# Side chains at the interface of a DUF1499 minibinder

The target is a DUF1499 domain-containing protein from Bacillaceae. Its binding site consists mostly of two loops, one carrying a leucine between lysines and the other rich in aromatic residues, together with nearby strands and a helix.

Target sequence: MTIKACSKLTKNCVSTVNEKGGSSMNPISYSCSASEAMNHLRNVLFSMKGAEIAEQSGTRLHAVFTSDKLKFKDDVHFEMDEKAQNIHFRSSSRTGYYDFGVNRKRMEEIEERFKKESGT

Starting minibinder, 80 residues: DKVLLEDLGETEFIKALGFILLAFEQAGDKYDDKAIDYAIKKLKKKFSKFFSEKEFKKLKNIIRKNRKKLKKKFEKLKAQ

Predicted structure:
Amino acid sequence: MTIKACSKLTKNCVSTVNEKGGSSMNPISYSCSASEAMNHLRNVLFSMKGAEIAEQSGTRLHAVFTSDKLKFKDDVHFEMDEKAQNIHFRSSSRTGYYDFGVNRKRMEEIEERFKKESGT
Amino acid sequence: DKVLLEDLGETEFIKALGFILLAFEQAGDKYDDKAIDYAIKKLKKKFSKFFSEKEFKKLKNIIRKNRKKLKKKFEKLKAQ
């Protein structure tokens, strides 16, 4: 797994590899192939305001979300776990110390849209 | 090209408040005029590309008028 835990020094990140606490989230489950799940994930990201795919390689995808006026950038890294059939992720703000739940809400919205897109 | 405070969405405004909270922590959790000046100085370093001096003056006045409410709100957030 290349997804990393959030730093304990800031409160502007969520990750599926954090075991407990305010930075922890569960991975996104899928029942289709990893290739199909990646396609669904891309479609979800294309539907979301401010999202761009910066890099995609194999089972990994890096998206950047840019805010409208102040151009705040949040990085979202995804990695497919083909054996477990889930998507690990880390969503973090590039700047600041506090995000007041923005990264968590983003990942909740992505999961919701992904499940609708994929029929899961 | 400069942004008006009134044009910020809730999410961007909230994230900007995070920088203000950090500045108050660095000022020793005081919310006097000296701490507010420090917070605005830190914001100018980060956001002068986006905001004019007029907008920083507006923000300074908003913080001054609301310092007790902001202090309570930030103390609750830090305790979580």

The first target loop includes Lys69 and Leu70 and leads into a strand bearing Phe72 and Asp74. The second includes Tyr97, Tyr98 and Phe100. The binder spans both with its first helix, while its other two helices touch the edges of the site.

All structures and binding changes here come from computational prediction, with nothing measured in the lab. Each round makes one mutation in the reference, the best design so far, and is ranked against it.

1. What happens when binder phenylalanine 47 changes to lysine? The ring, on the second helix, rests against target Phe72. The variant ranks worse and is set aside. Lysine still touches Phe72 and adds a hydrogen bond to the backbone of target Leu70, but this apparently does not make up for losing the contact between aromatic rings.

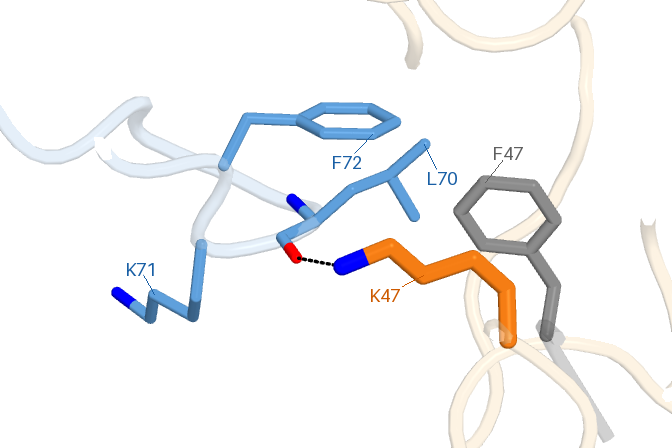
Phenylalanine 47 (gray) to lysine (orange), with target Leu70, Lys71 and Phe72 in blue. The close-ups each come from a single predicted structure, whose polar contacts are dashed; some don't hold up in repeat predictions, and the text doesn't count them.

2. How does the binder fare with phenylalanine 50 mutated to leucine? This second-helix ring lies against target Leu70 and Lys71. The design ranks far worse, and the reference stays. No reliable bound arrangement emerges, so the new contacts are unknown. Since leucine is also hydrophobic, the ring's size or flat shape may be what matters.

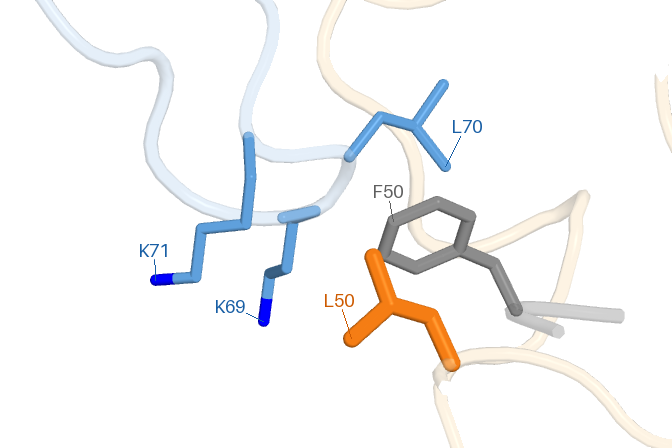
Phenylalanine 50 to leucine, beside target Lys69, Leu70 and Lys71.

3. What about phenylalanine 50 to serine? A small polar group now replaces the ring beside target Leu70 and Lys71. This too ranks far worse and is dropped, with the binder's placement uncertain. Together, the two substitutions suggest a need for a broad nonpolar surface here.

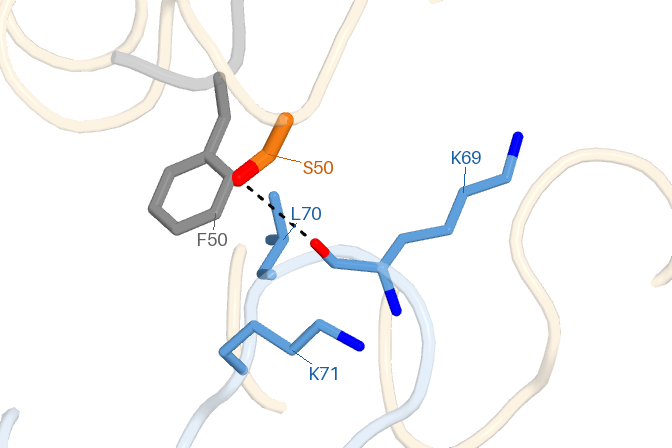
Phenylalanine 50 to serine, beside target Lys69, Leu70 and Lys71.

4. What does mutating the next binder residue, phenylalanine 51, to serine do? It sits in the loop after the second helix and touches target Leu70. The result ranks far worse, leaving the reference unchanged. The predicted complex is too uncertain to read, but serine plausibly removes part of the hydrophobic cover around Leu70.

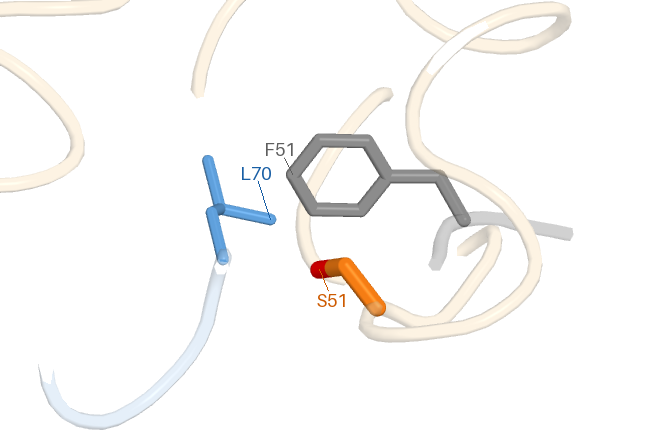
Phenylalanine 51 to serine, next to target Leu70.

5. How does glutamate 12 to glutamine compare? From the binder's first helix, glutamate nestles against the target's first loop, hydrogen bonding to Ser67 and the backbone of Asp68, Lys69 and Leu70. Glutamine ranks far worse and is not kept. There is no trustworthy pose to inspect, though chemistry offers a likely reason. A charged carboxylate accepts hydrogen bonds through both oxygens, while the neutral amide trades one of them for a donor.

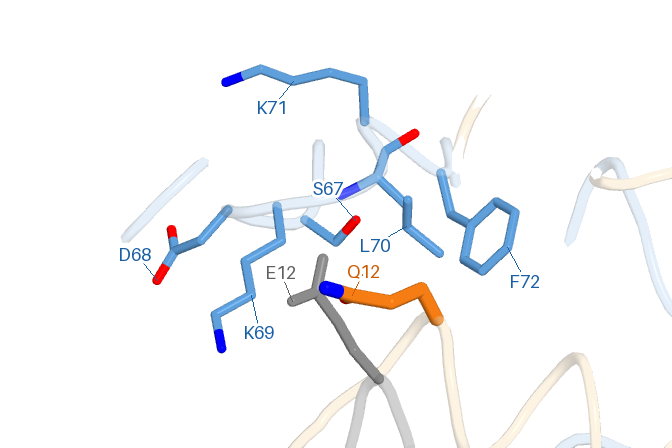
Glutamate 12 to glutamine, with target Ser67 through Phe72.

6. And glutamate 12 to asparagine? This puts a shorter amide in place of the acid that meets target Ser67 and the adjoining backbone. Again the design ranks far worse, and the reference holds. The binder cannot be placed with confidence, and the missing negative charge is a likely cause shared by both amides.

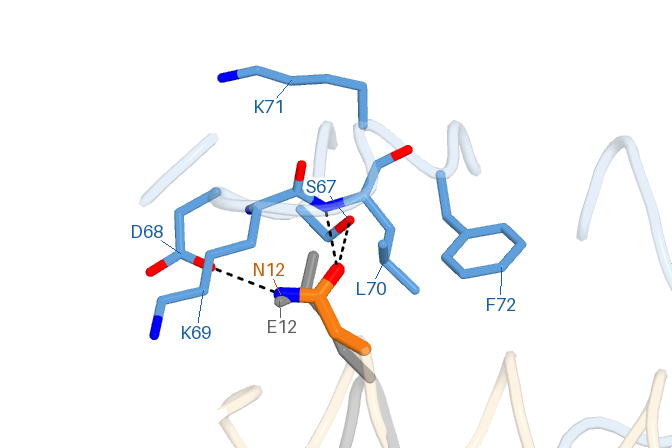
Glutamate 12 to asparagine, with target Ser67 through Phe72.

7. What follows from changing binder phenylalanine 51 to tyrosine? The ring that touches target Leu70 gains a hydroxyl. The variant ranks far worse and is discarded. Without a dependable structure, contacts cannot explain why. Both serine and tyrosine bring a polar group, so the position may favor a wholly nonpolar side chain.

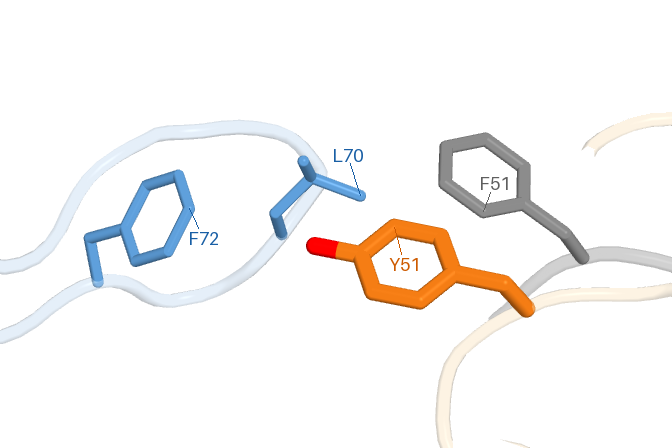
Phenylalanine 51 to tyrosine, laid onto the earlier design's pose, with target Leu70 and Phe72.

8. Where does glutamate 12 to tyrosine land? A large aromatic residue replaces the binder's link to target Ser67 and the loop backbone. It ranks far worse, so glutamate stays. The binding geometry is unresolved, but tyrosine lacks the charge, as the amides do, and may also crowd the loop.

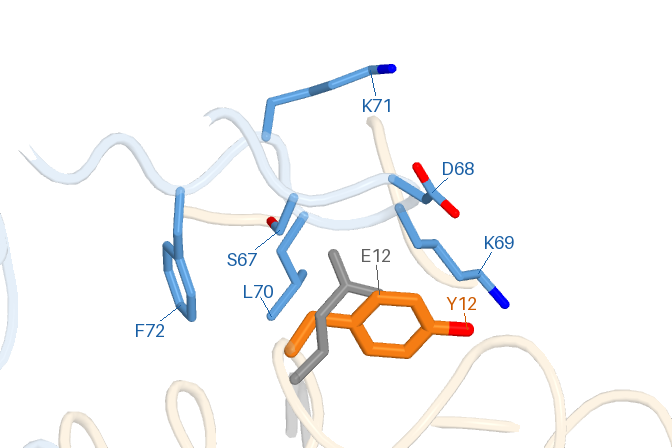
Glutamate 12 to tyrosine, with target Ser67 through Phe72.

9. What is the effect of phenylalanine 47 to aspartate? The binder ring against target Phe72 becomes a short acid. This ranks far worse and is left behind, yielding no convincing complex. Lysine's milder setback at this position may reflect its long hydrocarbon stem, which offers Phe72 some nonpolar surface where aspartate has very little.

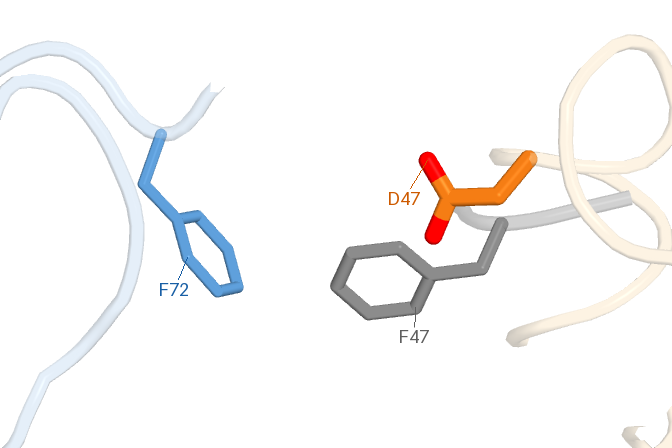
Phenylalanine 47 to aspartate, laid onto the earlier design's pose, with target Phe72.

10. How does the design respond to leucine 77 to tyrosine? This leucine, on the binder's third helix, touches target Phe100. The variant ranks far better and becomes the reference. Tyr77 lies against target Tyr98 and Phe100 and hydrogen bonds to the backbone of target Lys11 and Phe100. Elsewhere, binder Leu17 meets Phe100, while binder Leu8 loses touch with target Lys69. Tyrosine probably suits this spot because its ring joins an aromatic patch while its hydroxyl can reach nearby backbone.

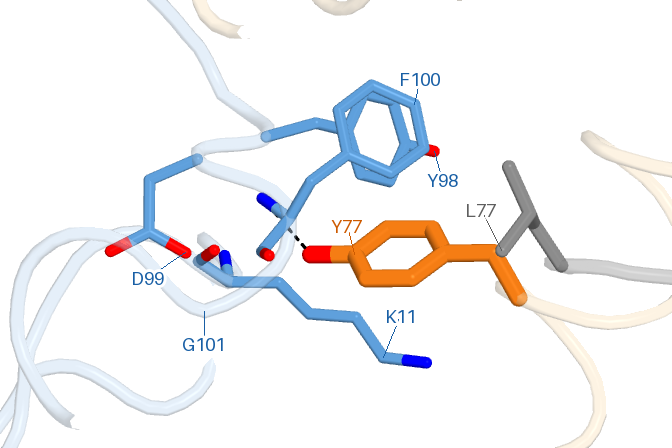
Leucine 77 to tyrosine, with target Lys11 and Tyr98 through Gly101.

11. What if binder lysine 15 changes to aspartate? This first-helix lysine forms a salt bridge with target Asp74, hydrogen bonds to target Ser93 and lies along target Phe72 and Val102. The design ranks far worse, and lysine is retained. Of those contacts, aspartate keeps only Phe72, and it puts a negative charge near Asp74. Repulsion and lost bonds probably outweigh the new hydrogen bonds that binder Tyr77 and Gln80 make elsewhere.

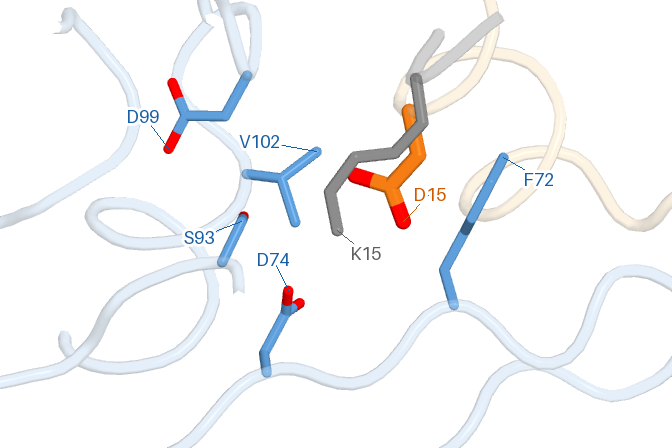
Lysine 15 to aspartate, with target Phe72, Asp74, Ser93, Asp99 and Val102.

12. How does glutamate 12 to aspartate turn out? In the current reference, glutamate bonds to target Ser67 and the loop backbone and also touches target Phe72. Aspartate ranks better and is carried forward. It keeps the hydrogen bonds to Ser67 and the backbone of target Lys69 and Leu70, giving up target Asp68 and Phe72. Nearby, binder Glu10 gains a salt bridge with target Lys105 and binder Leu8 regains Lys69, though binder Thr11 leaves target Val102. Given the neutral substitutions, the carboxylate seems to be the key feature, and a shorter one may let the helix settle more favorably.

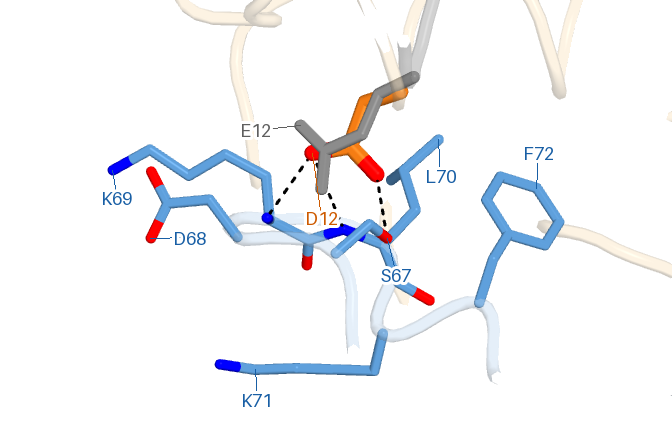
Glutamate 12 to aspartate, with target Ser67 through Phe72.

13. What comes of mutating glycine 18 to glutamine? This glycine in the binder's first helix only grazes target Tyr98 and Phe100. The mutation ranks far worse and is not adopted. Glutamine contacts target Gly96, Tyr98 and Phe100 and hydrogen bonds to that loop's backbone, while binder Phe19 loses target Thr95 and the backbone of binder Tyr77 loses its bond to target Lys11. The contacts alone do not explain so large a drop, but the added bulk may disturb a close fit.

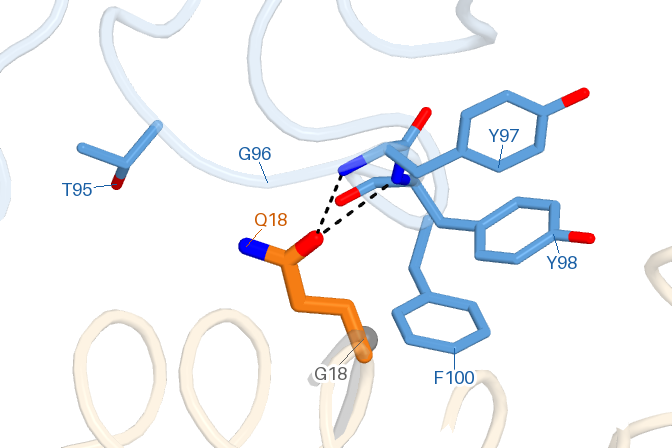
Glycine 18 to glutamine, with target Thr95 through Tyr98 and Phe100.

14. How does isoleucine 14 to asparagine rank? In the reference, this first-helix residue touches target Phe100 and Val102. The variant ranks better and takes over as the reference. Asn14 keeps Phe100 and releases Val102, which binder Thr11 touches again. Binder Glu10 and Lys15 also settle against target Lys105 and Asp99, respectively. A polar residue is not an obvious match for these nonpolar neighbors, so the benefit may come from small adjustments along the helix.

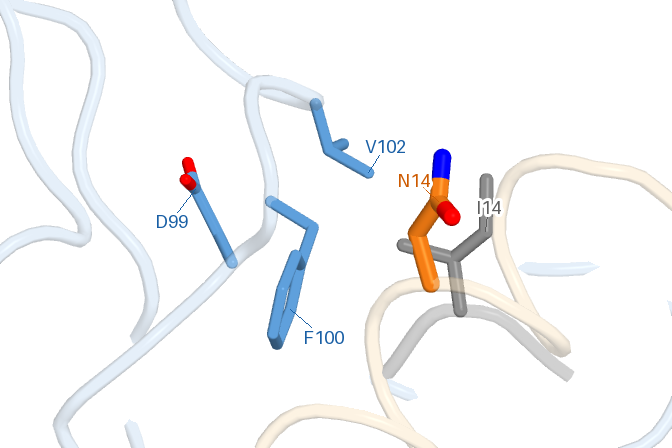
Isoleucine 14 to asparagine, with target Asp99, Phe100 and Val102.

15. What happens with leucine 22 to serine? Farther along the binder's first helix, leucine leans on target Tyr97. The ranking is about the same, so the reference keeps leucine. Serine only brushes target Tyr97 and Tyr98, suggesting that the original contact adds little to predicted binding.

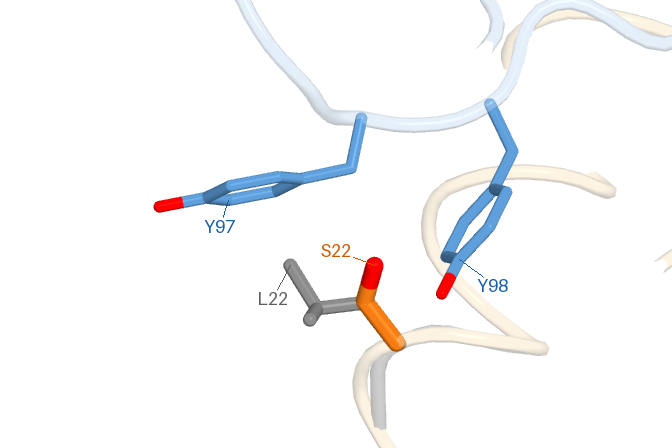
Leucine 22 to serine, beside target Tyr97 and Tyr98.

16. What about binder lysine 15 to arginine? Lysine now touches target Phe72, Asp99 and Val102 while bonding to target Asp74 and Ser93. The two designs rank roughly level, and lysine stays. Arginine preserves these interactions and adds a hydrogen bond to the backbone of target Thr95. Set beside the aspartate result, this suggests that a long, positively charged side chain is what counts.

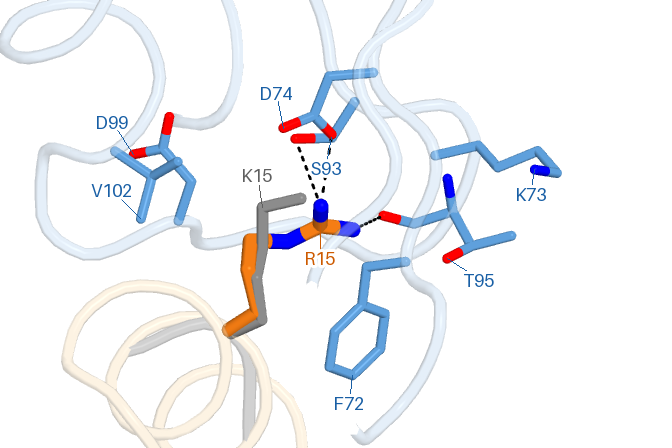
Lysine 15 to arginine, with target Phe72, Asp74, Ser93, Thr95, Asp99 and Val102.

17. How does leucine 17 to methionine fare? This leucine on the binder's first helix sits against target Phe100. The ranking is essentially unchanged, and the mutation is not carried forward. Methionine makes the same contact, so either hydrophobic side chain appears to serve.

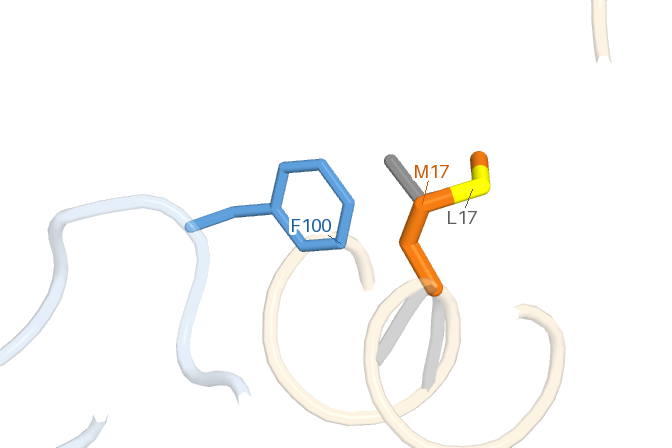
Leucine 17 to methionine, next to target Phe100.

The best design is the reference from round 14, which ranks far better than the start and has a confidently predicted interface. It combines leucine 77 to tyrosine, glutamate 12 to aspartate and isoleucine 14 to asparagine.

Final sequence: DKVLLEDLGETDFNKALGFILLAFEQAGDKYDDKAIDYAIKKLKKKFSKFFSEKEFKKLKNIIRKNRKKLKKKFEKYKAQ

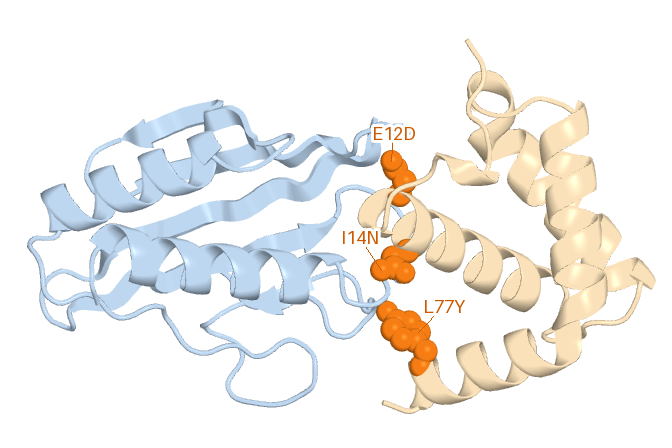
The final complex, with the target in pale blue, the binder in pale orange and the side chains that differ from the start as orange spheres.

Around the target's first loop and adjoining strands, the predictions favor well-placed charges with aromatic rings alongside. That means an acid at binder position 12, preferably aspartate, to meet target Ser67 and the loop backbone, and lysine or arginine at position 15 to pair with target Asp74. Phenylalanine is preferred over every replacement tried at binder positions 47, 50 and 51, where it covers target Phe72 and Leu70.

At the target's aromatic loop, the predictions favor tyrosine at binder position 77, combining ring contacts with hydrogen bonds to the target backbone. They also prefer asparagine to isoleucine at 14 and glycine to glutamine at 18, while accepting leucine or methionine at 17 and leucine or serine at 22. The binder changes they disfavor are removing the charge at 12, reversing it at 15, adding bulk at 18, and making the phenylalanines at 47, 50 and 51 smaller or more polar.